# A minibinder against a bacterial YdhG-like protein

A loop tryptophan, touched by two of the binder's helices, was the landmark of this site on a bacterial YdhG-like domain-containing protein. All structures and binding changes here came from computational predictions of each variant's interface, and none was measured.

Target sequence: MPDLHPIVKYPDESICKTIPGLQYAIKWGKAYYGLPKLGWIIEMVAYDVSMNVVFLGGADFDPPPPLGDTDRSRYIKLTTLEEAQGPEIRKWIKQAGRVPGWK

Starting minibinder, 87 residues: NPPGRPSRVDQILAEPYSPARIERNYKMALGLMRKAIEVGDAEDPHEMGLLMLRDLIASPKVSPARKAELRRERAELDAEYRRKRAQ

Computed backbone of the complex, before any changes:
């Protein structure tokens, strides 16, 4: 079985390092990261062999993350640590700290 | 994290999509989407309901027949919300 622990740990640490002052909650089995003025900006949810990182304002990112069919959110799916450490997710995490999420 | 509390990583990995979680999330998603339709301009609860149903549809623990039902319900509720928003 693939070990999801590092694939969850690395983005969690990257999010908290990149965006100061985050508030954290578990809601409906999913992790939420939020800011007082922007609301909830990132959601993470683990599956058996992958983890989704949802950017709740991601449709407004440049470029937007590739997955999602809703008006405001976009997401990526991580299956390897290499993906979690990639430059694209780092750029999206930075944008998450500046784009309104879900209130 | 304080001693005796699981870390954020532990919490994320401790409750993947189990059968009990699936049913709870389904009920919550429907409640959010029905409330958004009732209000008519409740974009955040509507978006959350769409995401929660998407997670269920993506889960390998949900049968293909159930996924088909969820896709239909999600599309119907989304269409209804969009009609209410347009009024």
């Amino acid at each position: 079985m693939p070990d999801l622990h590092p694939i969850v740990k690395y983005p969690d640490e990257s999010i908290c390092k990149t965006i100061p002052g985050l508030q954290y909650a578990i809601k409906w089995g999913k992790a939420y990261y939020g800011l007082p003025k922007l609301g909830w900006i990132i959601e993470m949810v683990a599956y058996d062999v992958s983890m989704n990182v949802v950017f709740l304002g991601g449709a407004d990112f440049d470029p937007p993350p590739p997955l999602g069919d809703t008006d405001r959110s976009r997401y990526i799916k991580l299956t390897t640590l290499e993906e979690a450490q990639g430059p694209e997710i780092r750029k999206w995490i930075k944008q998450a700290g500046r784009v309104p999420g879900w209130k | 994290n304080p001693p005796g509390r699981p870390s954020r990583v532990d919490q994320i990995l401790a409750e993947p999509y189990s059968p009990a979680r699936i049913e709870r999330n389904y009920k919550m998603a429907l409640g959010l989407m029905r409330k958004a339709i009732e209000v008519g301009d409740a974009e955040d609860p509507h978006e959350m309901g769409l995401l929660m149903l998407r997670d269920l549809i993506a889960s390998p623990k949900v049968s293909p027949a159930r996924k088909a039902e969820l896709r239909r319900e999600r599309a119907e509720l989304d269409a209804e919300y969009r009609r209410k928003r347009a009024q």

That tryptophan, target Trp28, met binder helices 2 and 3. Helix 1 lay against target Leu4, His5 and Val8, while helices 3 and 4 reached the target loop from Asp69 to Ser73. Each round changed the best design so far, called the incumbent.

## Helix 3 at the target's Thr70 loop

Round 1 introduced E15Q and E47D, and the variant was predicted to bind more strongly than the starting design. Binder Glu15 had only grazed target Gly29, whereas neutral Gln15 rested against both Gly29 and Ile26. The shorter binder Asp47 kept hydrogen bonds to target Thr70 and Ser73, and its backbone partners shifted from Arg72 and Ser73 to Asp71 and Arg72. Either change could have helped, and both were carried forward.

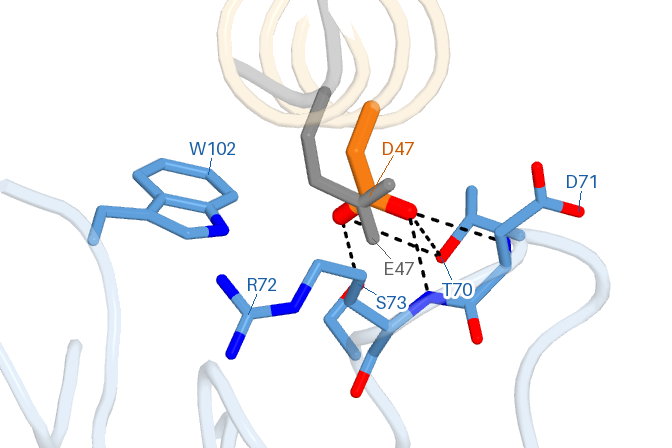
E47D beside target Thr70 to Ser73, with the old side chain gray, the new one orange and target residues blue. Throughout, dashed lines are the polar contacts of just the one model drawn; a bond that most other predictions lack is treated as absent in the text.

Round 2 combined Q15E, D47E and L77Y, and was modelled to bind far more loosely. It undid both earlier changes and put a tyrosine in helix 4, where binder Leu77 had made no steady target contact. Unlike the starting design, it could not be placed reliably, so the tyrosine may have disturbed the binder itself. The incumbent stayed.

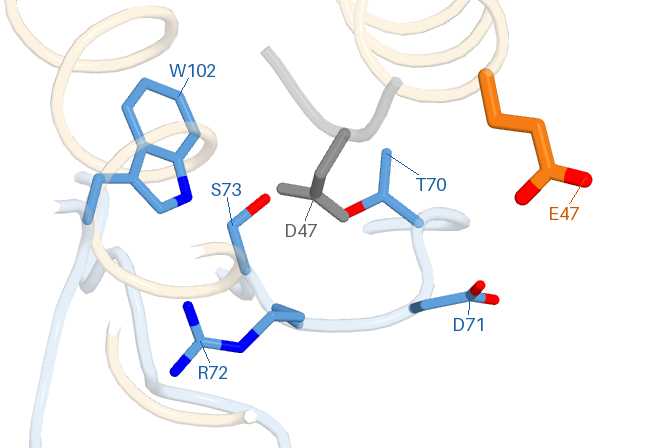
D47E, overlaid on the earlier pose, near target Thr70, Arg72 and Ser73.

## The target's Lys30 and the charged edges

For Y17F and D55Y in round 3, the computed outcome against the incumbent was a large loss. Binder Tyr17, in a loop, had only brushed target Tyr47. Binder Asp55, on helix 3, had hydrogen-bonded to that tyrosine and formed a salt bridge with target Lys30, which an aromatic ring could not replace. No dependable complex emerged, and neither change was kept.

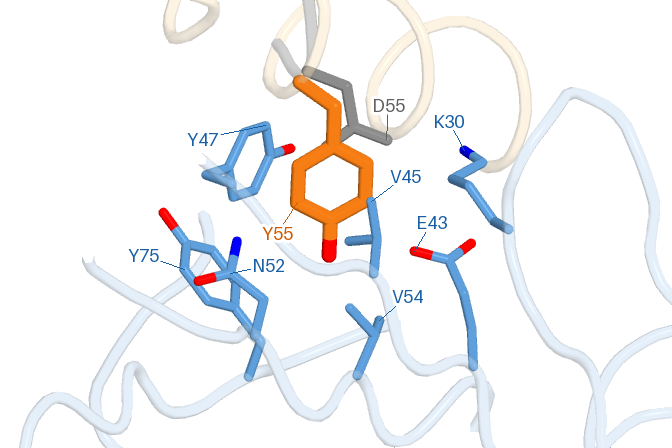
D55Y, overlaid on the earlier pose, near target Lys30, Glu43 and Tyr47.

Round 4's R8W, M28Y and D55V mutant looked like a long step backward in the prediction and was dropped. Binder Arg8 had paired with target Asp12, and binder Met28 had leaned on target Trp28. The new placement was uncertain, but losing the salt bridges to both Asp12 and Lys30 of the target was a plausible cause.

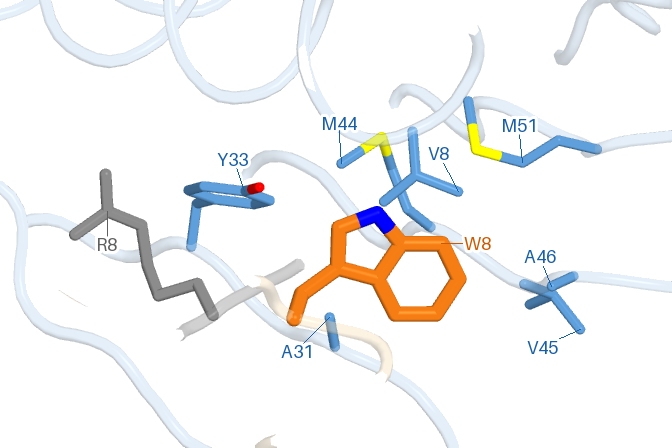
R8W with target Val8, Ala31 and Tyr33.

Round 5's D47T, D55N and R74M variant was expected to show much weaker binding than the incumbent. It neutralized the binder's partners for target Lys30 and Asp69, along with the carboxylate bonded to the Thr70 loop. Those charges may have held helices 3 and 4 in position, though no trustworthy structure was available to show it. All three changes were discarded.

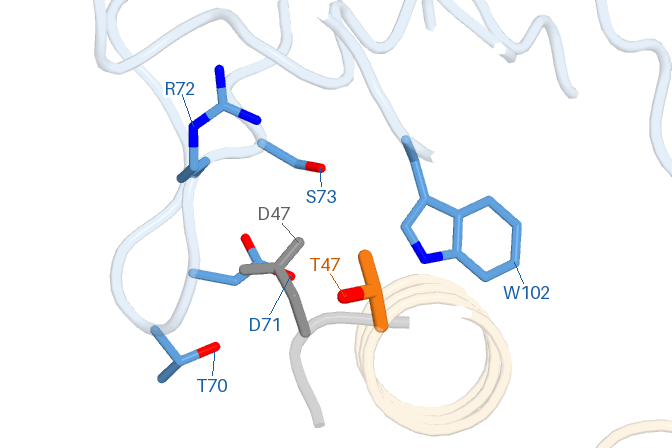
D47T with target Thr70, Asp71 and Arg72.

With V9N, E43R and R74H in round 6, the binder was predicted to hold the target far more loosely, in no settled orientation. Binder Val9 had nestled against the target helix around Val8, a poor setting in principle for polar asparagine. Binder Arg43 replaced an acid near target Asp71 but risked repelling neighboring Arg72, and binder His74 was unlikely to sustain the bridge to target Asp69. The incumbent stood.

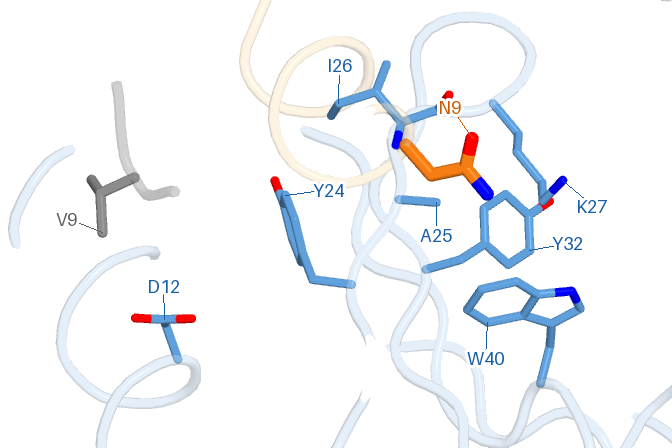
V9N, overlaid on the earlier pose, with target Asp12, Tyr24 and Ile26.

## Around the target's Arg72

The predicted result of E43L, D44S and D47N in round 7 was a large loss, and they were set aside. All three helix 3 acids had touched target Arg72, with binder Asp44 forming a salt bridge. The variant's contacts were unresolved, but removing so much negative charge around an arginine probably hurt.

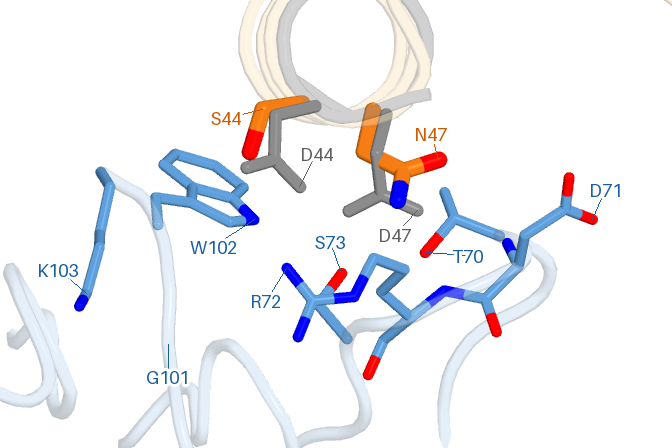
D47N and D44S, overlaid on the earlier pose, near target Arg72, Trp102 and Lys103.

Round 8 tried I12T, D47H and D55N, which looked like a major setback in the model and were not kept. Binder Ile12 had covered nonpolar target Val8 and Ala31, a patch less suited to threonine's hydroxyl. The other changes removed the acids facing the target's Arg72 backbone and Lys30. Without a credible complex, the damage could not be traced.

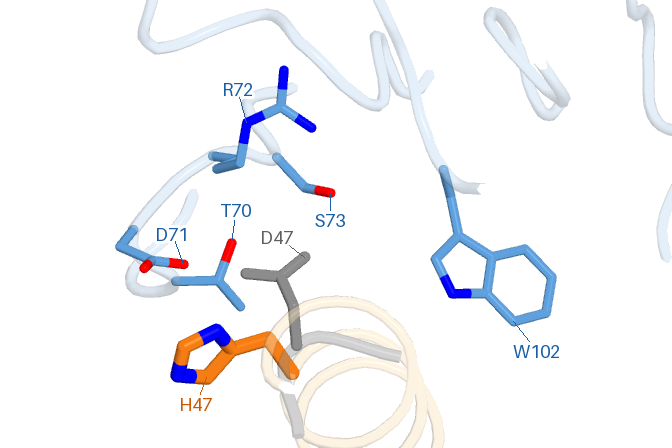
D47H with target Thr70, Arg72 and Ser73.

## Helix 1 and the target's tryptophans

Round 9's V9L and K61M variant was predicted to bind more weakly than the incumbent, which stayed. Binder Leu9 still met target His5, Val8 and Lys9 but lost valine's contact with Asp12. Binder Met61 gave up lysine's faint contact with target Asp48. Either a poorer fit or the missing charge could have been responsible.

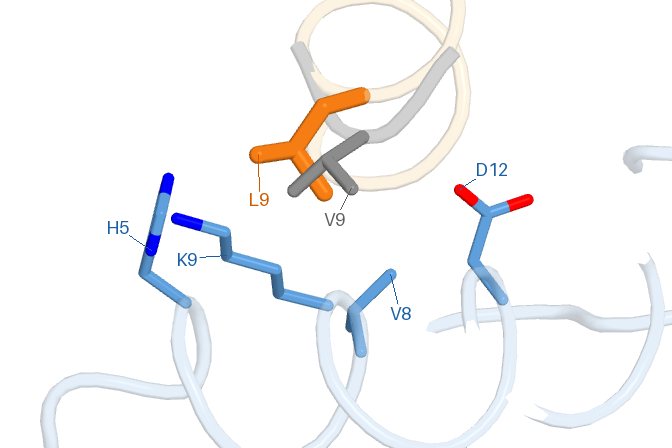
V9L against target His5, Val8, Lys9 and Asp12.

With D47E, M48Q and K84R in round 10, the binder was modelled to bind much like the incumbent and did not replace it. Binder Glu47 reached target Trp102, but lost the hydrogen bond to target Ser73 and approached the like charge of Asp71. Binder Gln48 touched target Trp28 and Trp102 as methionine had, suggesting that a flexible polar chain could fit there. Binder position 84 remained out of steady contact.

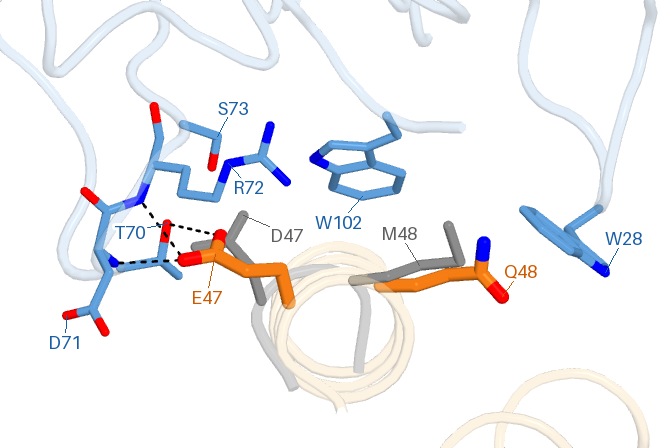
D47E and M48Q with target Trp28, Arg72 and Trp102.

For L13W, D47H and M48F in round 11, the computed outcome was a heavy loss, leaving the incumbent in place. Binder Leu13 had fitted against target Leu4, His5 and Val8, and binder Met48 against the two tryptophans. Bulky rings may have crowded those spots while histidine removed the loop-binding carboxylate, but the arrangement was too uncertain to tell.

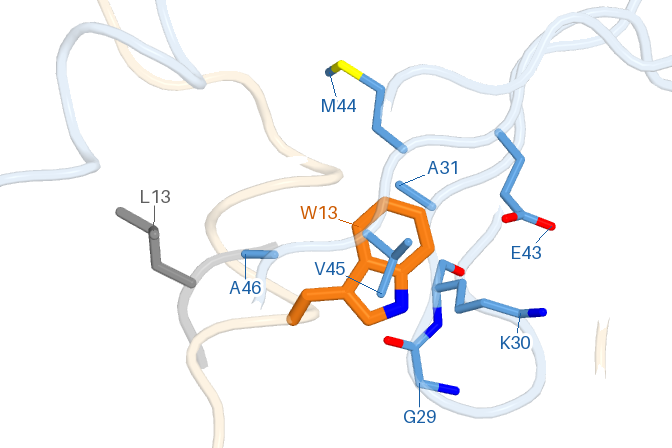
L13W, overlaid on the earlier pose, with target Lys30, Ala31 and Val45.

## From the target's Ser73 to its Tyr47

Round 12's D47E, L51N and A58V mutant looked like an improvement in predicted binding and became the incumbent. Binder Leu51 had touched target Val54; asparagine instead met target Trp102 and hydrogen-bonded to Ser73, the partner that binder Glu47 gave up. Binder Val58 reached target Tyr47, where alanine had made no lasting contact. Since D47E had also appeared in a loss and a wash, its companions plausibly mattered, though neither was tested alone.

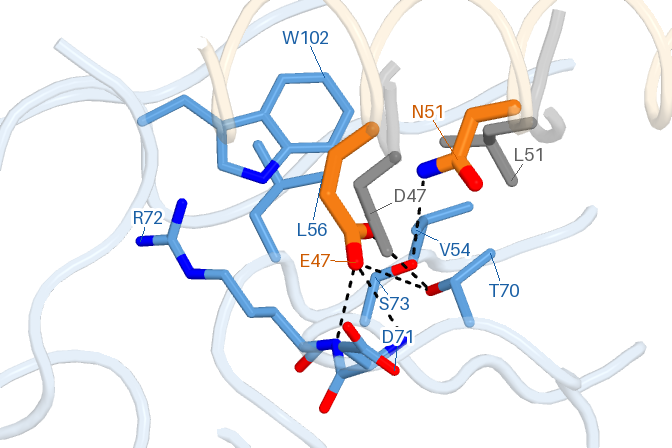
D47E and L51N with target Val54, Thr70, Ser73 and Trp102.

## The nonpolar patch and the polar loop

Round 13's L13R, E43Y and R85Q variant was expected to bind far more weakly and was rejected. It put a charge where binder Leu13 had met target Leu4 and Val8, and removed binder Glu43's salt bridge to target Arg72. Binder Arg85 had only skimmed target Asp71, so the first two changes seemed likelier causes, although no clear binding mode emerged.

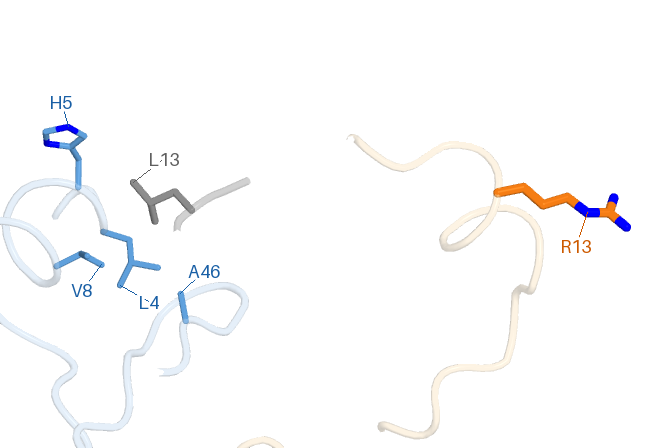
L13R, overlaid on the earlier pose, near target Leu4, His5 and Val8.

Round 14 made Q11F, I12L and E47M, and the modelled binding was far looser. Binder Gln11 had lain on target Ile26, and binder Ile12 on target Val8 and Ala31. Reshaping that face may have hurt, as may methionine's inability to replace binder Glu47's hydrogen bonds. The new contacts could not be established, and the incumbent remained.

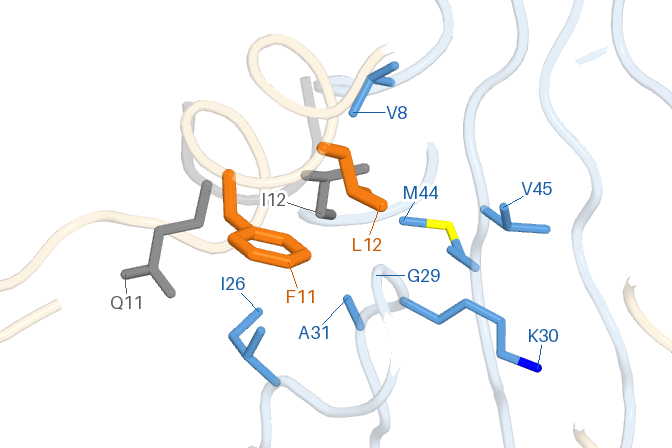
I12L and Q11F with target Val8, Ile26 and Ala31.

For D44S, N51V and R85N in round 15, the predicted outcome was a loss, so none was adopted. Binder Ser44 lacked aspartate's bridge to target Arg72 and its hydrogen bond to the Lys103 backbone. Binder Val51 still touched target Trp102 but could not bond to Ser73, and binder Asn85 lost a marginal contact with target Asp71. The missing polar links probably explained the decline.

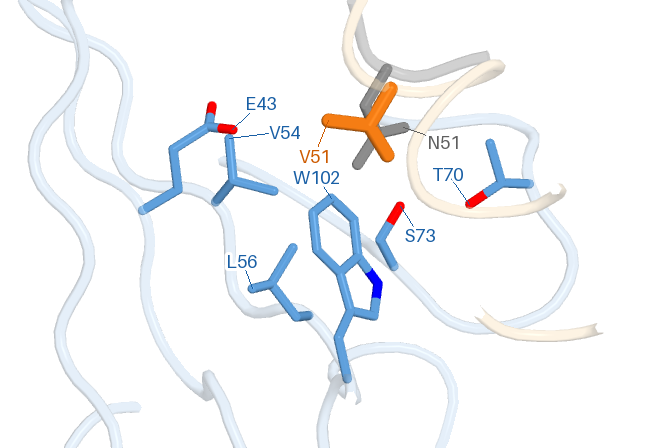
N51V with target Val54, Ser73 and Trp102.

## Helix 2 at the target's Trp28

Round 16's Y17M, R21L and G31R mutant looked like an improvement in the prediction, and all three changes were kept. Binder Arg21 had rested on target Gly29, while leucine also covered Trp28, a natural partner for a nonpolar chain. Binder Met17 traded a glancing contact with target Tyr47 for one with Val45, and binder position 31 stayed off the interface. Elsewhere, binder Asn25 gained a hydrogen bond to target Lys30. Better tryptophan packing was a reasonable explanation, but no change was isolated.

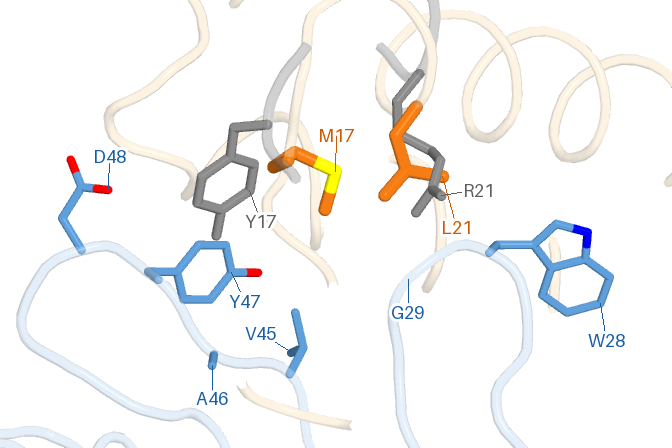
R21L and Y17M with target Trp28, Gly29, Val45 and Tyr47.

## The whole interface

The round 16 design was the best overall, with predicted binding far stronger than at the start. It carried E15Q, Y17M, R21L, G31R, L51N and A58V, while position 47 had returned to glutamate.

Final sequence: NPPGRPSRVDQILAQPMSPALIERNYKMALRLMRKAIEVGDAEDPHEMGLNMLRDLIVSPKVSPARKAELRRERAELDAEYRRKRAQ

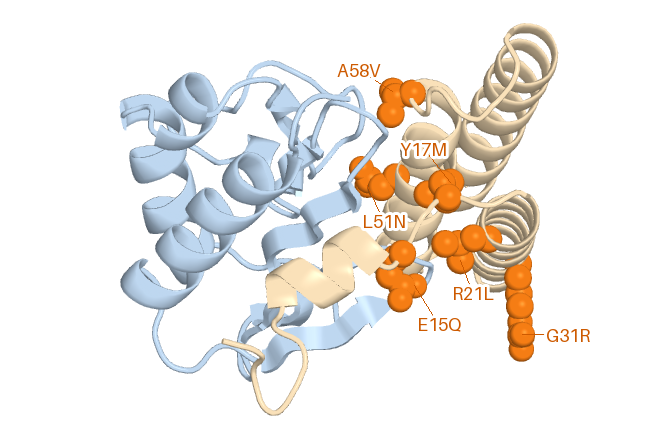
The final complex, with the target pale blue, the binder pale orange and side chains differing from the start as orange spheres.

Because changes always came in groups, preferences at single positions remained inferences. The predictions favored moderately sized nonpolar side chains: binder Val9, Ile12 and Leu13 around target Val8; binder Leu21, Met28, Met48 and Met52 around target Trp28; and binder Val58 on target Tyr47. Glutamine appeared tolerable at binder position 48.

They also favored matched polar partners: binder Asp44 for target Arg72, either acid at binder position 47 for the target's Thr70 loop, binder Asn51 for target Ser73, and binder Asp55 for target Lys30. Binder Arg8 and Arg74 answered target Asp12 and Asp69. The combinations to avoid, by these predictions, were those that stripped such charges or put polar, charged or bulky aromatic side chains on the nonpolar face of helix 1.